# Side-chain swaps in a minibinder against a clostridial PRC-barrel protein

The target was a PRC-barrel domain-containing protein from Clostridia.

Target sequence: MIKASDLRDKEVIDINTGEKLGNIIDIDVNLEEGKIEGIILPKETGFFRFFSKEAEIYLPWAAIKKIGSDVILVDFRSANGSV

Starting binder sequence: SFYLALFELYNDLIKGVEDKPKKLAKLAQKQVKILIVLIDQEDPEAKKLFKELLEKYSSQPEVAEAILEKLSESDNPVVKELKKYFEKLVKENN

Structure prediction before any mutation:
């Protein structure tokens, strides 16, 4: 069950680096099956300041490890296949 | 309900982009898709929520155009009635 309280205000943090990835800006939803597939984050802030062609960051739902009061903890590198 | 909770989640996400018409239009289209599912399921609050969303965006042409595109994809008679209602609101408010 999804709880809608202030999800936009929670900051997403990578558990591997402690890096702030930003706030959720959209959800990838499978309306036919009635489930959330993933979350969408803004482009990387530091890289975007200089020049960026990167699309928004997509994380599969399984990458979310904990949803806290003020933060959402994700495993960014493991879920995206990056080593 | 999952879809009602998802609709409210998008209400929250929208607060961060209300001054960004292109991003607002994309999120509003997702809310319309959710409401169409609720109409198809004959949810008792769906029509009320739909009308509230349509009234909210009737005076914002870029968002209204995006909403009309999504409404046009449904063959559901109730959605067709809501589309006609929205077209009238958009004309009246612009």
């Amino acid at each position: 069950m999804i709880k809608a309280s202030d999800l936009r205000d929670k900051e997403v943090i990578d558990i591997n680096t402690g890096e702030k990835l930003g706030n959720i800006i959209d959800i990838d939803v499978n309306l036919e099956e009635g489930k959330i597939e993933g979350i969408i984050l803004p482009k990387e802030t530091g890289f975007f300041r200089f020049f960026s062609k990167e699309a928004e960051i997509y994380l599969p739902w399984a990458a979310i490890k904990k949803i806290g009061s003020d933060v959402i903890l994700v495993d960014f590198r493991s879920a995206n296949g990056s080593v | 309900s999952f879809y009602l909770a998802l609709f409210e989640l998008y209400n929250d996400l929208i607060k961060g982009v209300e001054d960004k018409p292109k991003k607002l239009a994309k999120l509003a289209q997702k809310q319309v898709k959710i409401l169409i599912v609720l109409i198809d399921q004959e949810d008792p609050e769906a029509k009320k929520l739909f009308k509230e969303l349509l009234e909210k965006y009737s005076s914002q042409p870029e968002v209204a155009e995006a909403i009309l595109e999504k409404l046009s994809e449904s063959d559901n008679p109730v959605v067709k009635e809501l589309k006609k209602y929205f077209e009238k609101l958009v004309k009246e408010n612009n």

Every structure and every effect on binding described here was computed, and none was measured.

## D12→H

Binder D12, in helix 1, only grazed target R8. With histidine there, the mutant outperformed the starting design in silico and became the running best. H12 lay against target R8 and D9 and hydrogen-bonded to D9. The swap probably helped by replacing a negative charge near that carboxylate with a ring able to donate a hydrogen bond.

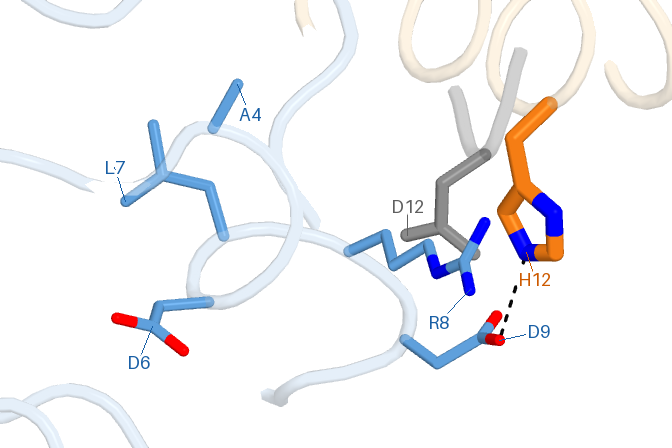
D12→H, with the old side chain in gray, the new one in orange and target residues, including R8 and D9, in blue. Only one of the repeated predictions is pictured each time, with dashes for its possible hydrogen bonds; a bond that most other predictions lack is treated as absent in the text.

## L9→E and Y10→D

In helix 1, binder L9 rested on target A4, R8 and I27, while binder Y10 hydrogen-bonded to target D26 and the I27 backbone. The doubly acidic mutant underperformed the running best in silico by a wide margin. It could not be placed reliably on the target. Burying charge on a hydrophobic patch and repelling target D26 were both plausible causes.

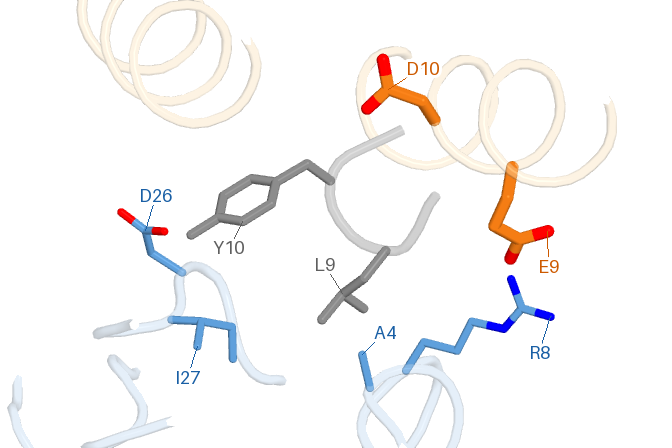
L9→E and Y10→D, overlaid on the earlier pose beside target A4, R8, D26 and I27.

## Y3→W and A5→L

Early in helix 1, binder Y3 contacted target L31 and G34 and hydrogen-bonded to the L31 backbone, while binder A5 brushed target A4. In silico, this bulkier mutant fell far short of the running best. W3 kept the packing but lost the hydrogen bond, and L5 reached target K3. The missing tyrosine hydroxyl may have mattered, although the leucine could also have been responsible.

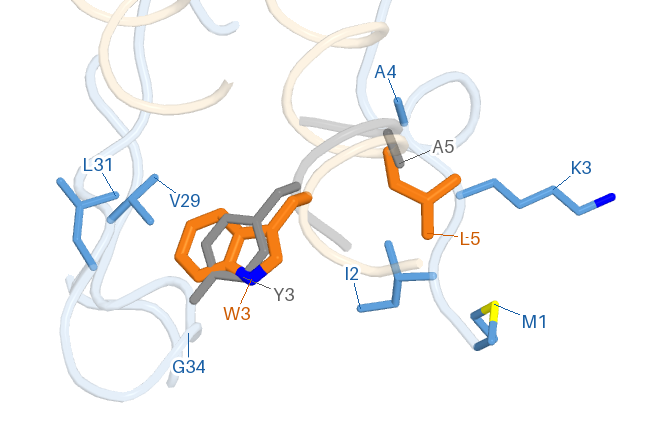
Y3→W and A5→L, with target residues including K3, A4, L31 and G34.

## L13→F and K26→R

Binder L13, in helix 1, touched target I25, and binder K26, in helix 2, had no consistent partner. This mutant outperformed the running best in silico, and both swaps were carried forward.

F13 spread across target I24, I25, D26 and I27, and R26 formed salt bridges with target D26 and E56. Target I27 gained packing from binder Y10 and lost it from binder L9. Broader aromatic coverage and charge pairing both seemed to suit this exposed strand, but their contributions could not be separated.

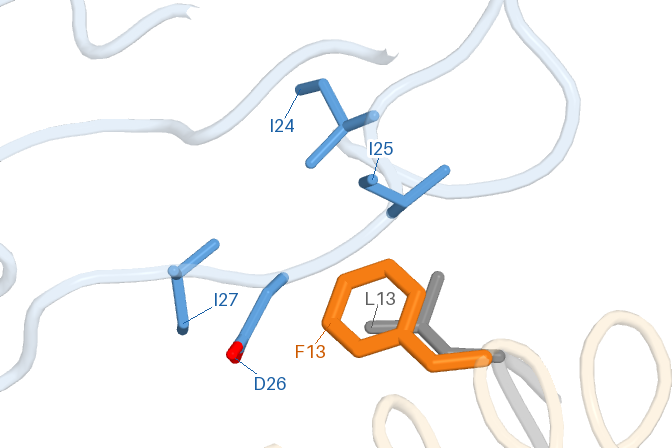
L13→F beside target I24, I25, D26 and I27.

## L9→K and F13→M

Binder L9 now sat against target A4, L7 and R8, and binder F13 covered target I24 through I27. The mutant heavily underperformed the running best in silico, and no dependable binding mode emerged. Lysine would plausibly be unwelcome between hydrophobic side chains and the positive target R8, though the aromatic ring was lost at the same time.

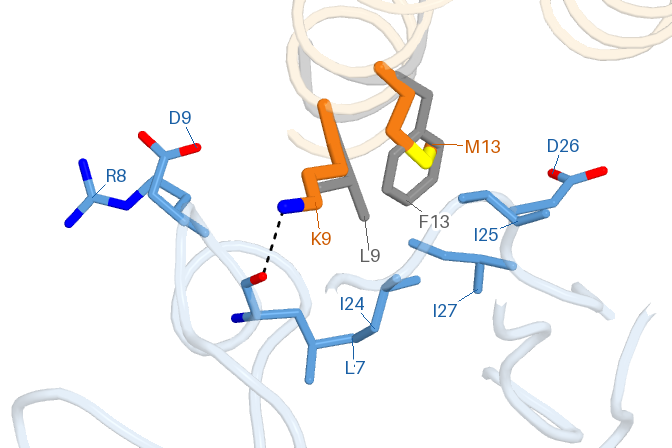
L9→K and F13→M, with target L7 through D9 and I24 through I27.

## F2→E and L6→A

Binder F2, in the N-terminal loop, lay on target G34, K35 and I36. Binder L6, in helix 1, touched target I27 and V29. The resulting mutant outperformed the running best in silico and took its place.

E2 hydrogen-bonded to the backbones of target I2 and I36, packed against I2, K35 and I36, and made a main-chain hydrogen bond with target G34. A6 still touched target V29. Elsewhere, binder Y3 gained a hydrogen bond to the target G34 backbone, binder A5 met target K3, and binder L9 regained target I27. Binder L27 left target D26, and binder K30 lost its bond to the target I27 backbone.

The glutamate probably satisfied exposed backbone amides that phenylalanine could not, and the smaller alanine may have let the helix settle differently. Neither swap was tested alone.

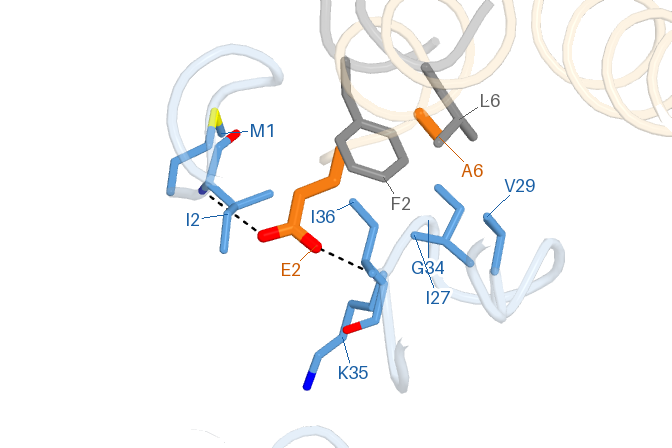
F2→E and L6→A, with target residues including I2, V29, G34, K35 and I36.

## E2→L and L9→A

Binder E2 held the target backbone at I2, G34 and I36, and binder L9 contacted target A4, L7 and I27. Against the new running best, the mutant underperformed badly in silico. L2 packed along target G34 through I36 without the hydrogen bonds, and A9 scarcely reached target A4. The loss likely reflected giving up a polar anchor, a hydrophobic one, or both.

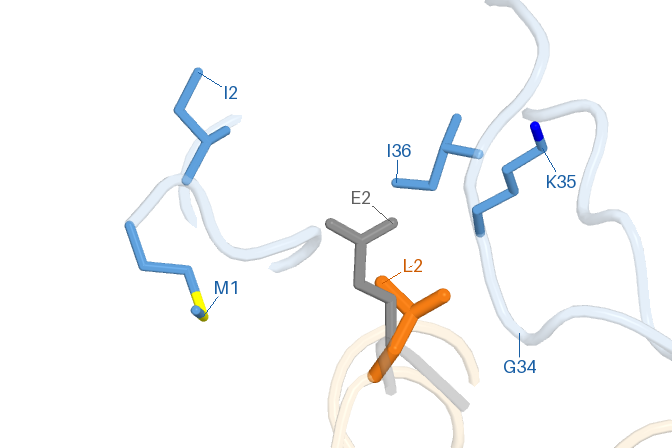
E2→L beside target M1, I2, G34, K35 and I36.

## F13→I and K30→F

Binder F13 spanned target I24 through I27, and binder K30, in helix 2, formed a salt bridge with target D26. In silico the mutant greatly underperformed the running best. With no trustworthy pose, there were no new contacts to interpret. Phenylalanine could not have kept the salt bridge, and branched isoleucine may have been a poor substitute for a flat ring.

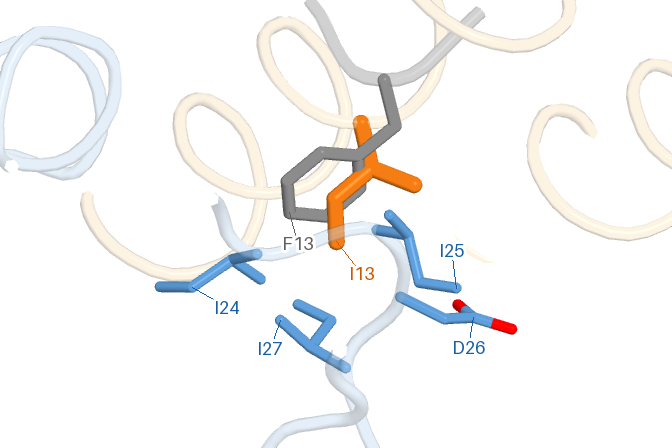
F13→I beside target I24 through I27.

## E2→D and F13→T

Binder E2 reached the backbones of target I2 and I36, while binder F13 lay over target I24 through I27. This mutant underperformed the running best in silico, and the gap was large.

D2 kept the main-chain bond to target G34 and touched target A4 and I36, but lost the other hydrogen bonds. T13 covered only target I24 and I25, and several helix 1 contacts shifted. Aspartate preserved the charge, so its shorter reach may have been the problem, along with the reduced coverage at binder position 13.

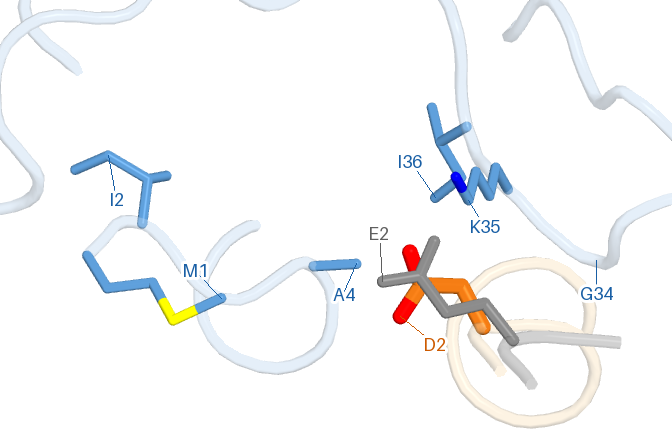
E2→D, with target residues including I2, A4, G34 and I36.

## L9→A and Y10→W

Binder L9 nestled against target A4, L7 and I27, and binder Y10 both packed and hydrogen-bonded at target D26 and I27. The pair of swaps underperformed the running best severely in silico.

A9 made only glancing contacts. W10 kept a hydrogen bond to target D26 and touched target I27 and V29, but lacked the bond to the I27 backbone. Binder E2 also let go of target I2 and K35. New packing from binder L27 and I34 apparently could not make up for these losses.

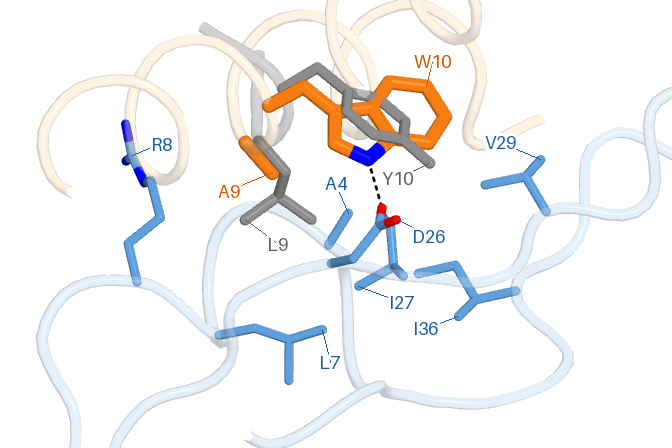
L9→A and Y10→W, with target residues including A4, L7, D26, I27 and V29.

## F13→M and R26→N

Binder F13 covered target I24 through I27, whereas binder R26 by now only skimmed target E56. The mutant underperformed the running best in silico. M13 touched the same residues as the ring had, and N26 found no lasting partner. Binder A6 gained target I36, but binder E2 lost target I2 and K35. A flexible methionine may have packed less snugly, although the contacts did not establish that.

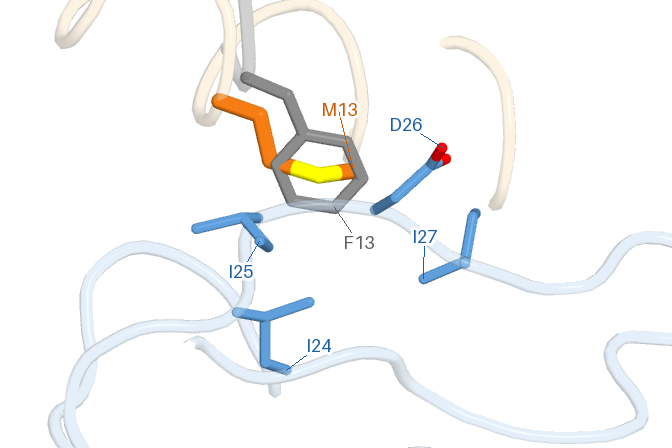
F13→M beside target I24, I25, D26 and I27.

## F13→M and K30→R

Binder F13 lay along target I24 through I27, and binder K30 paired with target D26. Here the mutant underperformed the running best in silico by a large amount.

M13 again kept its neighbours and binder E2 again lost target I2 and K35, but R30 hardly engaged target D26. Binder A6, H12 and R26 gained some packing. Since the previous methionine mutant suffered less, the broken salt bridge probably added to the damage, and positive charge alone seemed insufficient.

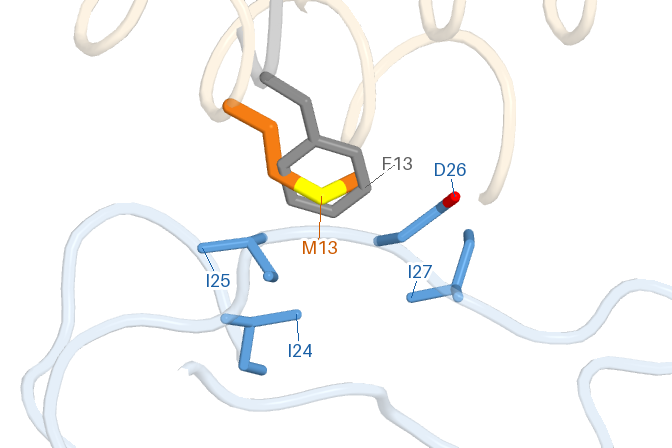
F13→M, with the target segment from I24 to I27.

## A5→Q and F13→E

Binder A5 touched target K3, and binder F13 rested on target I24 through I27. In silico, the running best far outperformed this mutant, for which no convincing pose was found. A glutamate among the target's isoleucines and next to its D26 was the likelier liability, but the glutamine could not be cleared.

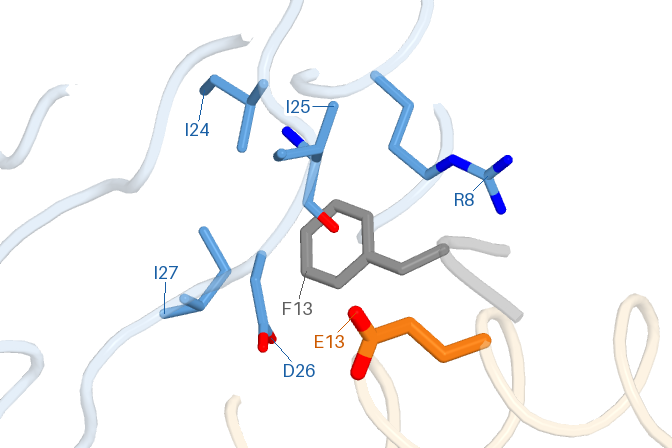
F13→E beside target R8 and I24 through I27.

## S1→V and A6→V

Binder S1, at the N-terminus, lightly touched target M1 and G34, and binder A6 sat on target V29. The double valine mutant sharply underperformed the running best in silico.

V1 packed along target G34 through I36 and took over the main-chain bond to G34 from binder E2, which also lost target I2. V6 only brushed target A4, I27 and V29. The terminus appeared to have slipped in register at the glutamate's expense.

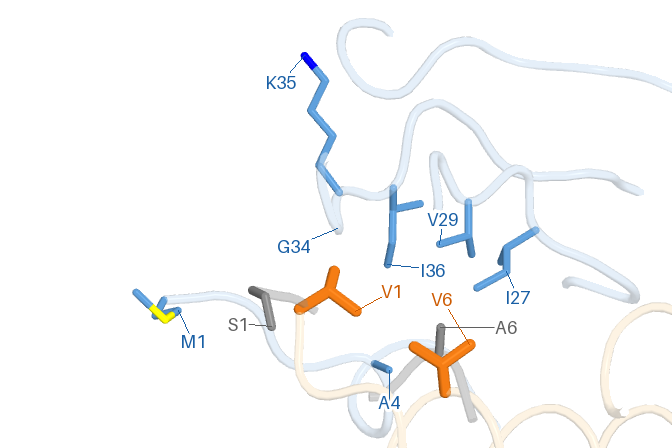
S1→V and A6→V, with target residues including V29, G34, K35 and I36.

## S1→V and A5→L

Binder S1 had only faint contact with target M1 and G34, while binder A5 leaned on target K3. Once more the mutant underperformed the running best in silico by a wide margin. V1 grazed target E33 and G34, and L5 spread over target I2, K3, A4 and I36. Binder E2 lost target I2 and K35, suggesting that the leucine competed for the surface the glutamate used.

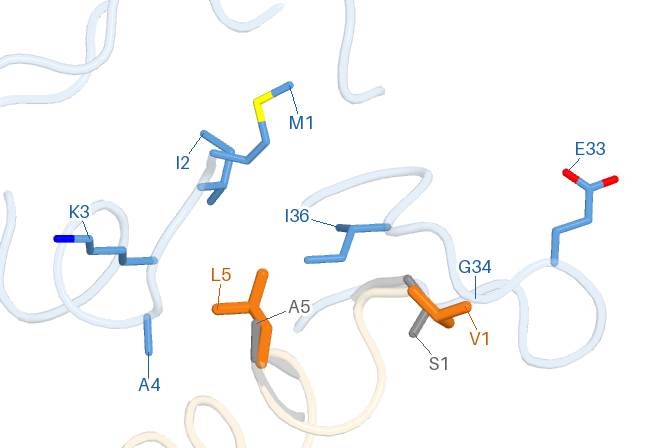
S1→V and A5→L, with target M1 through A4, E33, G34 and I36.

## A6→G

The methyl group of binder A6 met target V29. The glycine mutant performed about level with the running best in silico, and alanine was retained. G6 made just a passing contact with target I27, so the packing against target V29 probably contributed little.

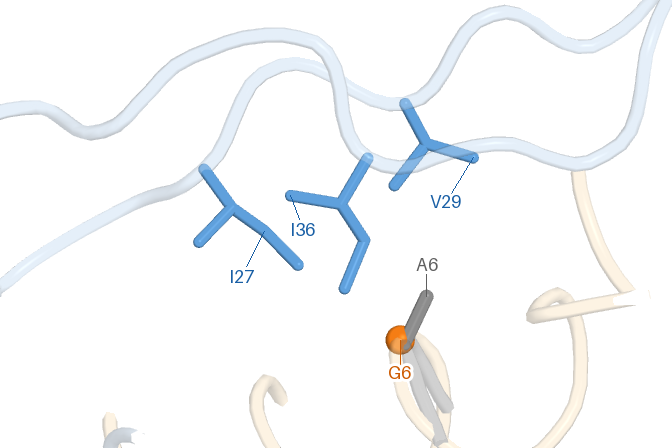
A6→G beside target I27, V29 and I36.

## F13→L and R26→K

These swaps restored the starting residues where binder F13 covered target I24 through I27 and binder R26 grazed target E56. The mutant underperformed the running best in silico.

L13 reached only target I24 and D26, and K26 was as loosely engaged as the arginine. Binder A6 gained target I36, but packing was lost between binder L9 and target A4 and between binder Y10 and target D26. This pointed toward the ring as the more useful member of the pair, without isolating it.

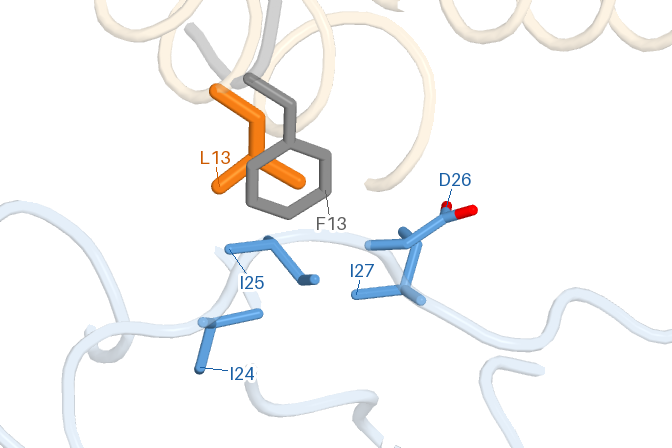
F13→L beside target I24 through I27.

## The final design

The overall best carried F2→E, L6→A, D12→H, L13→F and K26→R. It far outperformed the starting design in silico, and its interface was predicted with confidence.

Final binder sequence: SEYLAAFELYNHFIKGVEDKPKKLARLAQKQVKILIVLIDQEDPEAKKLFKELLEKYSSQPEVAEAILEKLSESDNPVVKELKKYFEKLVKENN

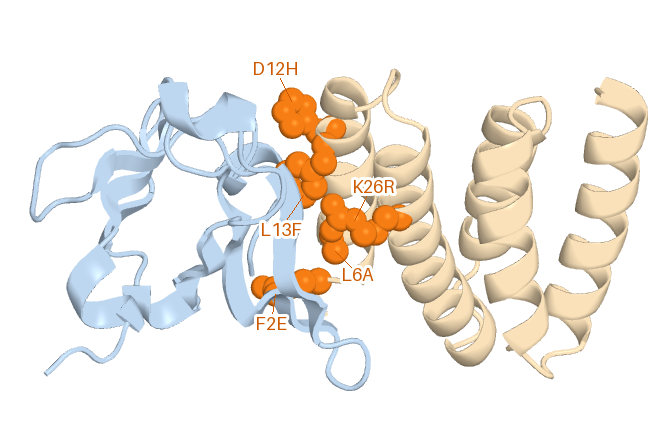
The whole final complex, with the target in pale blue, the binder in pale orange and side chains that differ from the start as orange spheres.

## What this target wants from a binder

The predictions favored hydrophobic packing from helix 1, flanked by well-placed polar groups. That meant leucine at binder position 9 against target A4, L7 and I27, and phenylalanine at binder position 13 across target I24 through I27. Binder Y10 hydrogen-bonded to target D26 and the I27 backbone, while binder K30 supplied a salt bridge to the same aspartate.

Around this centre, the models favored glutamate at binder position 2, long enough to reach the backbones of target I2 and I36, and histidine at binder position 12 beside target R8 and D9. Binder Y3 hydrogen-bonded to the backbones of target L31 and G34, and binder K33 and V37 also packed against target L31. Small residues suited binder positions 5 and 6.

The predictions disfavored charged or smaller side chains at binder positions 9 and 13, tryptophan in place of either interface tyrosine, replacement of binder K30, and added bulk near the N-terminus that displaced binder E2. Only D12→H and A6→G were made singly, so the other preferences remained inferences from paired swaps.